Student: The target is a zinc ribbon domain-containing protein from a Candidatus Bathyarchaeota archaeon: MSSKDLINAYREALNEMLKRYKDVLAEWRSEFDKWKNRAKEEIRRGSIPPLPPIPKVPPISQLSGVRSNVVASRIRDEDLKVIDMLVEAGVFKTRSEAIAYLVSEGIKACRDIIDEVSSTLEEIRRIRRQAEEQIERLREKIRLPEVKAEAGGRICPSCNRDLSNLPEDIRVCPYCGARLSVD

The starting minibinder has 66 residues: DHRLLRIIAEIAQAKMEQFPGFLRFARKLLSKAPTKEEQEGIIDAVEQFFDQNERSLSILERLANQ

Predicted complex (target, then binder):
């Protein structure tokens, strides 16, 4: 199987996952729109119906086999042999130094693509932050009780954002989408 | 094995895992909001969050197919 065939197989699996995620959003959007129509009348009468059921997100395991295999195959025995040869030859002092250098050079070789993804991530984070700021301004205007989980605060382990102003039962970081510790 | 495709997959998964937490947060705010104006503002914020994530998934799809 050629490397082009492996990349195309991964792309097809990724597109299938993206389609499933878009279908989940569309289905929940339809339920949310129906809820809004009912809620308009009930809110005018002083009651708030419960939000629609939280959407079922396809499990990570549906793609994890492909992702796990890709990650595992990134450091193959043949690649380790080259790395060990470079260390033995004195080009690098340690395996870890060689791996760190080669990963850095690989990232440089993919700079155009990585820059595009990084710019897209910044745009996504900005839009998300604007939505959170709108909610926070509304909370300040109506003087809702502040939700503080602990005095030391919470920091998202993936994006290093401060989570101490968010409810303590949040399981997913609203800024980057990383899973948060449950305990 | 293309590194960009892996990054896109991880971003997409993280975004979809974000919805349950945000919706629970919005539900709590909505139940505590004392006025109709505040309730409608929270509903608008949920819709904006939805729109942003739909746009983000479209961007990721385009990047994956370049």
């Amino acid at each position: 199987m050629s490397s082009k065939d492996l990349i195309n197989a991964y792309r097809e699996a990724l597109n299938e996952m993206l389609k499933r995620y878009k279908d989940v959003l569309a289905e929940w959007r339809s339920e949310f729109d129906k809820w809004k129509n009912r809620a308009k009348e009930e809110i005018r009468r002083g009651s708030i119906p419960p939000l629609p059921p939280i959407p079922k997100v396809p499990p990570i395991s549906q793609l994890s086999g492909v992702r796990s295999n890709v990650v595992a195959s990134r450091i193959r025995d043949e690649d380790l042999k080259v790395i060990d040869m470079l260390v033995e030859a004195g080009v690098f002092k340690t395996r870890s130094e060689a791996i760190a250098y080669l990963v850095s050079e690989g990232i440089k070789a993919c700079r155009d693509i990585i820059d595009e993804v990084s710019s897209t991530l910044e745009e996504i984070r900005r839009i998300r932050r604007q939505a959170e700021e709108q909610i926070e301004r509304l909370r300040e205007k109506i003087r809702l009780p502040e939700v503080k989980a602990e005095a030391g605060g919470r920091i998202c382990p993936s994006c290093n954002r401060d989570l101490s102003n968010l409810p303590e039962d949040i399981r997913v970081c609203p800024y980057c989408g990383a899973r948060l510790s449950v305990d | 094995d293309h590194r960009l495709l892996r990054i896109i997959a991880e971003i997409a998964q993280a975004k979809m895992e974000q919805f349950p937490g945000f919706l629970r947060f919005a539900r709590k705010l909505l139940s505590k909001a004392p006025t109709k104006e505040e309730q409608e503002g929270i509903i608008d914020a949920v819709e904006q969050f939805f729109d942003q994530n739909e746009r983000s998934l479209s961007i990721l799809e385009r990047l994956a197919n370049q």

What is the site like?

Tutor: The binder's two helices lie against a largely helical surface, with hydrophobic target residues such as L25, W28, W35 and I135, charged ones such as R29 and R128, and a proline-rich loop around I54. All structures and binding outcomes here are computed, not measured.

Student: Suppose we change Q to D at position 18. Would the binder be predicted to bind more poorly?

Tutor: No, about as well as before. Q18, in the first helix, rests against target R128 and P174. Aspartate forms a salt bridge with R128 but leaves P174, perhaps an even trade.

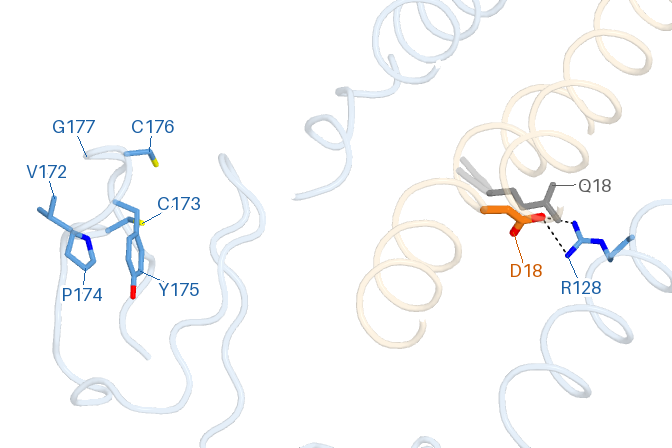
Q to D at position 18 near target R128 and P174, with the old side chain gray, the new one orange and target residues blue. The close-ups each come from a single predicted structure, whose polar contacts are dashed; only those that persist from model to model count as bonds in the text.

Student: How does predicted affinity respond to K to Q at position 36?

Tutor: It holds steady. Either residue, in the second helix, leans on target I43, so the positive charge seems dispensable.

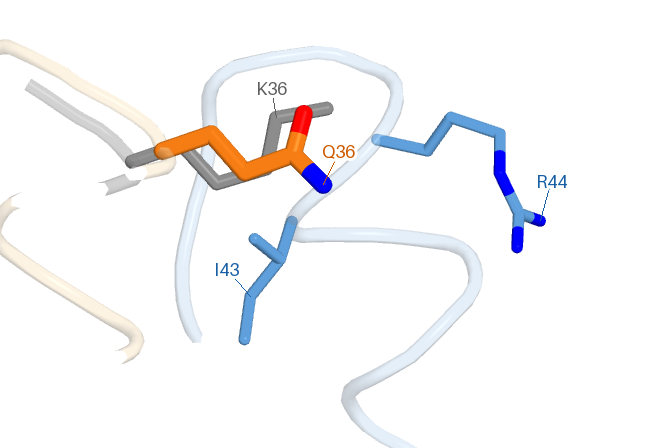
K to Q at position 36, with target I43 and R44.

Student: Does the variant with D to N at position 1 show enhanced affinity?

Tutor: No, predicted affinity is comparable. This terminal residue only grazes target I7 as aspartate and has no lasting contact as asparagine, so little is at stake.

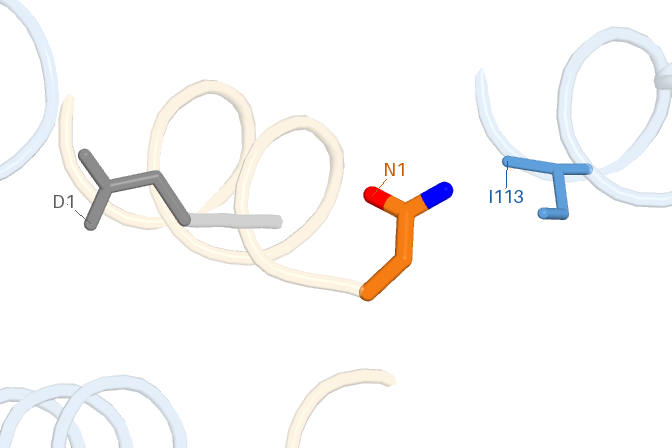
D to N at position 1, with target I113 and the old binder overlaid on the new pose.

Student: What does F to L at position 19 mean for target engagement?

Tutor: Probably no change. F19, in the first helix, sits against target L25, and the smaller leucine preserves that hydrophobic contact.

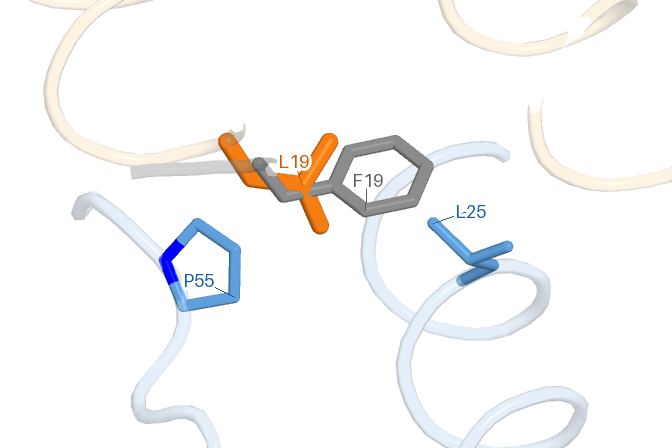
F to L at position 19, with target L25 and P55.

Student: Suppose F to E at position 50 is introduced. What happens to binding?

Tutor: Little change is expected. F50, in the second helix, contacts target L25 and W28; glutamate keeps only W28. Binder F19 gains target W28 and P55, possibly compensating, amid other gains and losses.

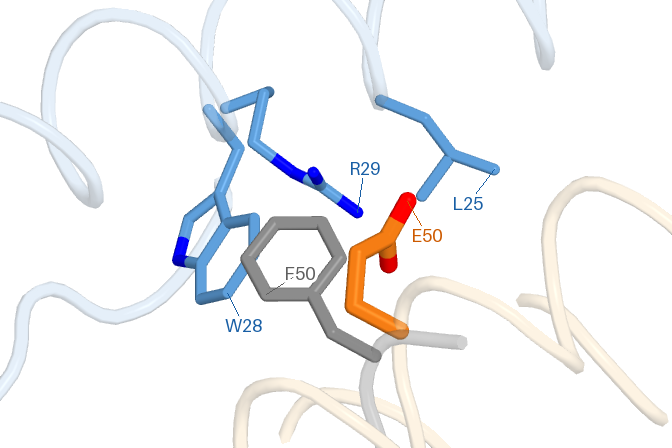
F to E at position 50, with target L25, W28 and R29.

Student: Is I to A at position 43 an upgrade?

Tutor: No, it's a predicted sideways move. Binder I43, in the second helix, lies against target W35 and K36, whereas alanine just brushes F32 and W35. That bulk apparently contributes little.

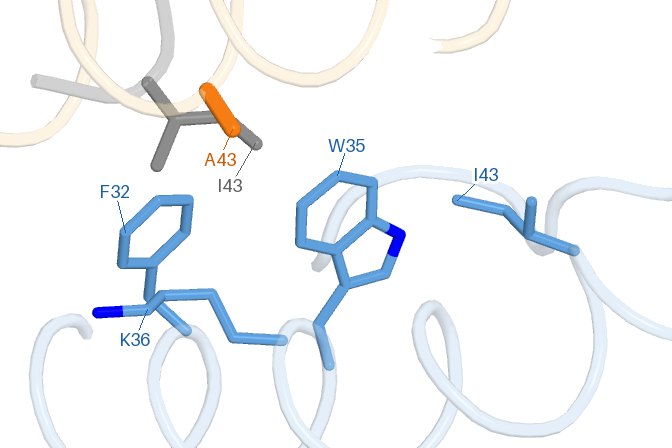
I to A at position 43, with target F32, W35 and K36.

Student: Would I to L at position 59 make a poorer binder?

Tutor: No, it's modelled as about equally good. I59, late in the second helix, touches target T120. Leucine finds no stable partner, the binder shifts, and contacts with target I135 and I142 disappear. The contacts don't explain why this costs so little.

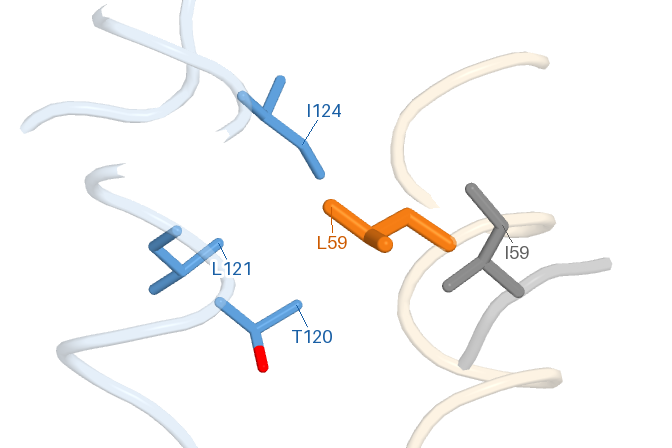
I to L at position 59, with target T120, L121 and I124.

Student: Describe the effect of I to M at position 43 on predicted affinity.

Tutor: It stays level. Flexible methionine keeps target W35 but loses K36, and the binder repositions. As with alanine, the exact shape seems unimportant.

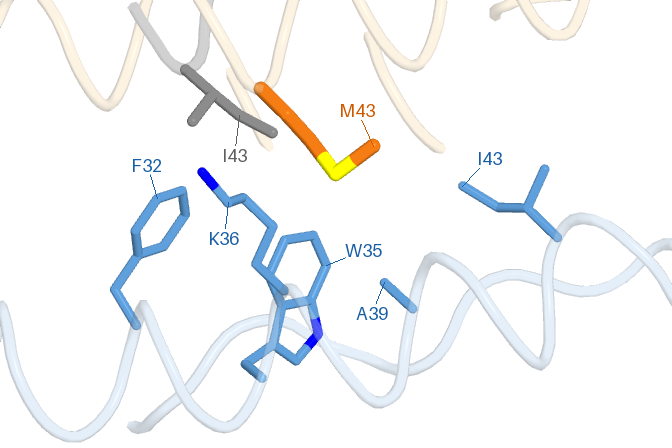
I to M at position 43, with target F32, W35 and K36.

Student: Does F to E at position 19 enhance affinity over the parent sequence?

Tutor: No, predicted affinity is diminished. Glutamate leaves target L25 to touch and hydrogen-bond with Y21. Binder A12 loses Y21, and binder M16 loses target V24 and L25. A charge probably disrupts a hydrophobic cluster that leucine could maintain.

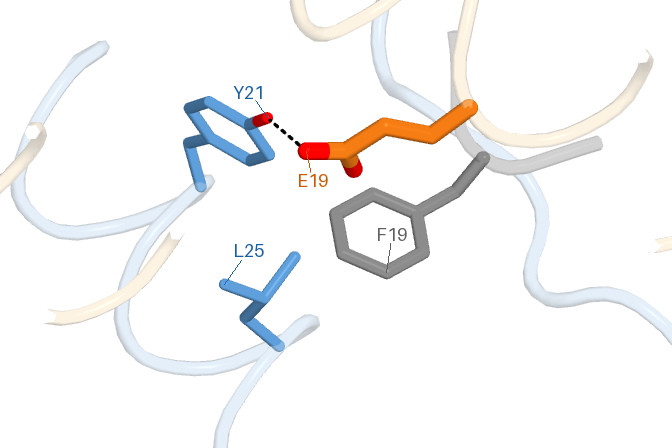
F to E at position 19, with target Y21 and L25.

Student: Predict the consequence of R to F at position 24.

Tutor: Engagement probably stays the same. R24, in the first helix, rests on target I54, which phenylalanine only skims. The ring finds no snug hydrophobic partner.

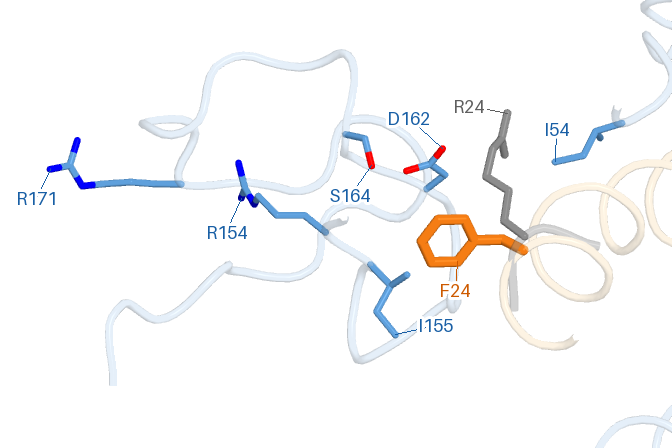
R to F at position 24, with target I54, R154 and R171.

Student: What would E to R at position 54 do to binding?

Tutor: Probably very little. E54, in the second helix, contacts target L25 and forms a salt bridge with R29. Arginine gives up the bridge and hardly reaches L25. Binder E47 and D51 still pair with R29, which may explain the tolerance.

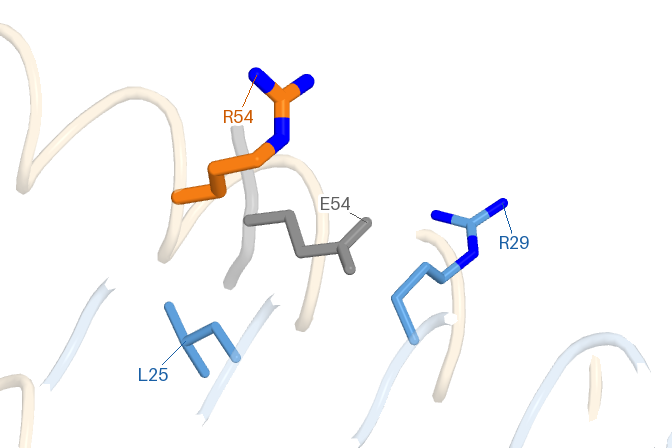
E to R at position 54, with target L25 and R29.

Student: Is R to W at position 24 an upgrade?

Tutor: No, the prediction is about even. Tryptophan trades target I54 for N165, L166 and P167, and the binder moves, gaining some contacts and shedding others. Reaching new surface brings no evident net benefit, so the starting design remains the parent sequence.

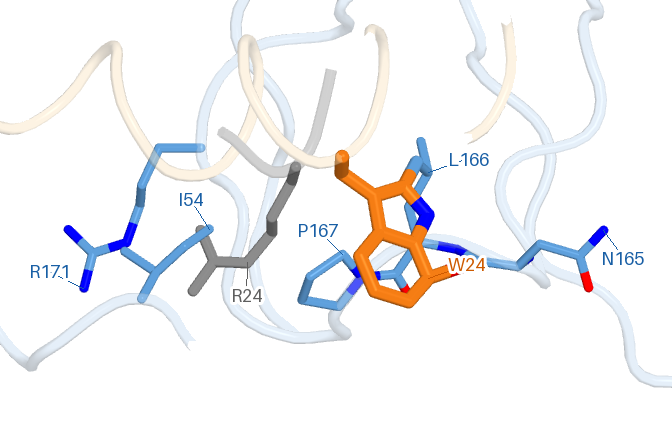
R to W at position 24, with target I54, N165, L166 and P167.

Student: Suppose Q to L at position 39 is present. Is this a poorer binder?

Tutor: No, it's predicted to be a better one. Q39, in the second helix, touches target I48; leucine instead settles against target A39 and I43, plausibly a better match for a nonpolar side chain. Binder F19 also gains target W28 and P55, while binder E54 loses its salt bridge. This becomes the parent sequence.

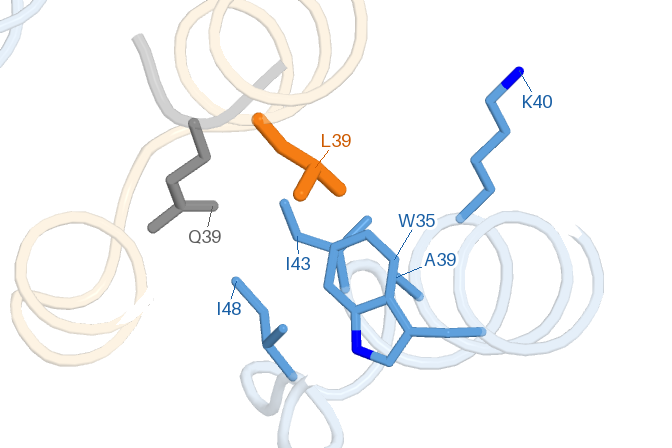
Q to L at position 39, with target A39, I43 and I48.

Student: How does predicted affinity respond to L to F at position 30?

Tutor: It falls. Both residues, late in the first helix, contact target W35 and L51. But the binder shifts: its I42 loses target I142, and its E47 loses F32 and the salt bridge to R29. The ring may be too bulky. L30 stays.

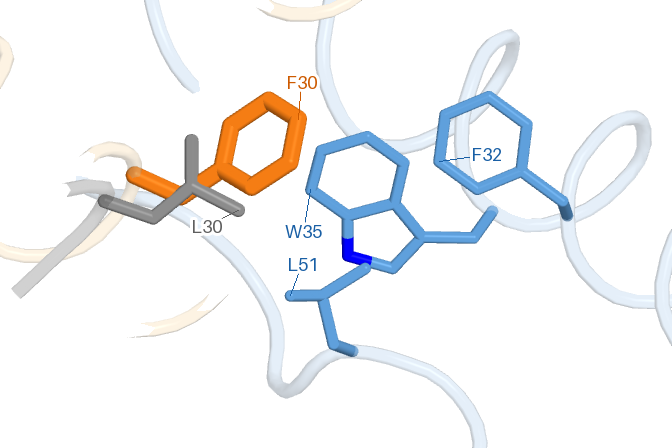
L to F at position 30, with target F32, W35 and L51 and the old binder overlaid on the new pose.

Student: Does the variant with P to R at position 20 show enhanced affinity?

Tutor: Yes, predicted affinity is enhanced. Arginine keeps proline's contacts with target I54 and V57 and adds a hydrogen bond to the backbone of P55, which proline cannot donate. Removing proline may also favor the first helix. The parent sequence now carries L39 and R20.

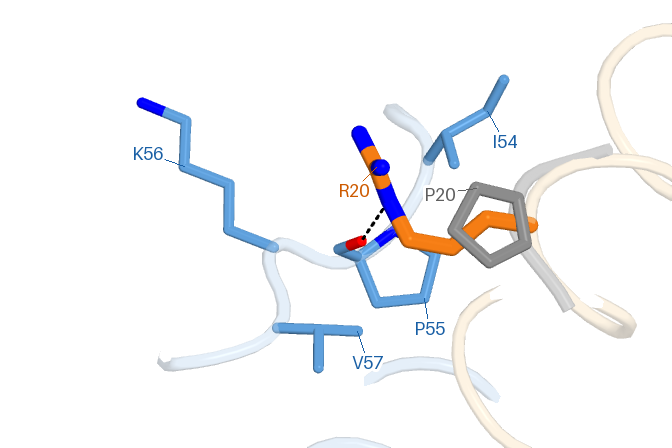
P to R at position 20, with target I54, P55 and V57.

Student: In this parent sequence, what does F to L at position 19 mean for engagement?

Tutor: Probably weaker engagement. F19 now spans target L25, W28 and P55, while leucine scarcely reaches L25. Binder V46 also loses W28, and binder E47 its bridge to R29. The same change was neutral when F19 contacted only L25, suggesting the ring now has more to lose. F19 stays.

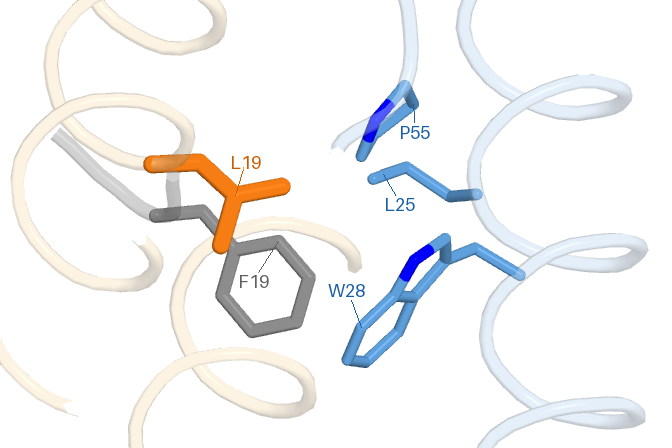
F to L at position 19, with target L25, W28 and P55.

Student: Which design is best overall?

Tutor: The one combining Q to L at position 39 with P to R at position 20. It is predicted to bind far better than the start, with a confidently modelled interface: DHRLLRIIAEIAQAKMEQFRGFLRFARKLLSKAPTKEELEGIIDAVEQFFDQNERSLSILERLANQ

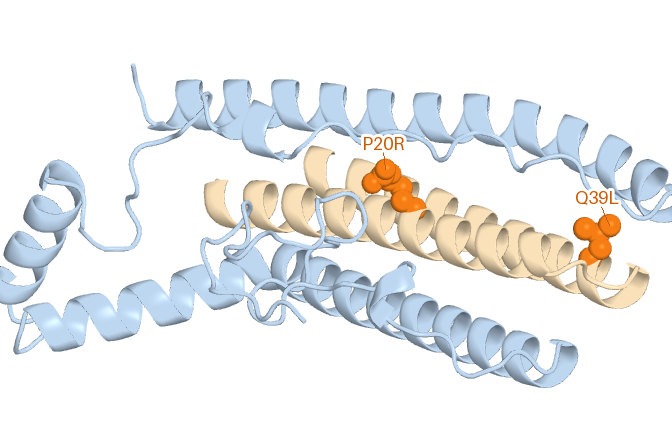
The final complex, with the target pale blue, the binder pale orange and side chains differing from the start as orange spheres.

Student: So what does this target want from a binder?

Tutor: The predictions favor phenylalanine at binder position 19, against target L25, W28 and P55; arginine at 20, reaching the loop backbone; leucine at 30, beside target W35 and L51; and leucine at 39, against target A39 and I43. Binder M16, L23 and V46 add hydrophobic contacts, and E47 and D51 pair with target R29, though none was varied. Positions 1, 18, 24, 36, 43, 50, 54 and 59 tolerated the changes tried in the starting design. The predictions advise against glutamate at 19, phenylalanine at 30, and leucine at 19 once the ring there has its wider contacts.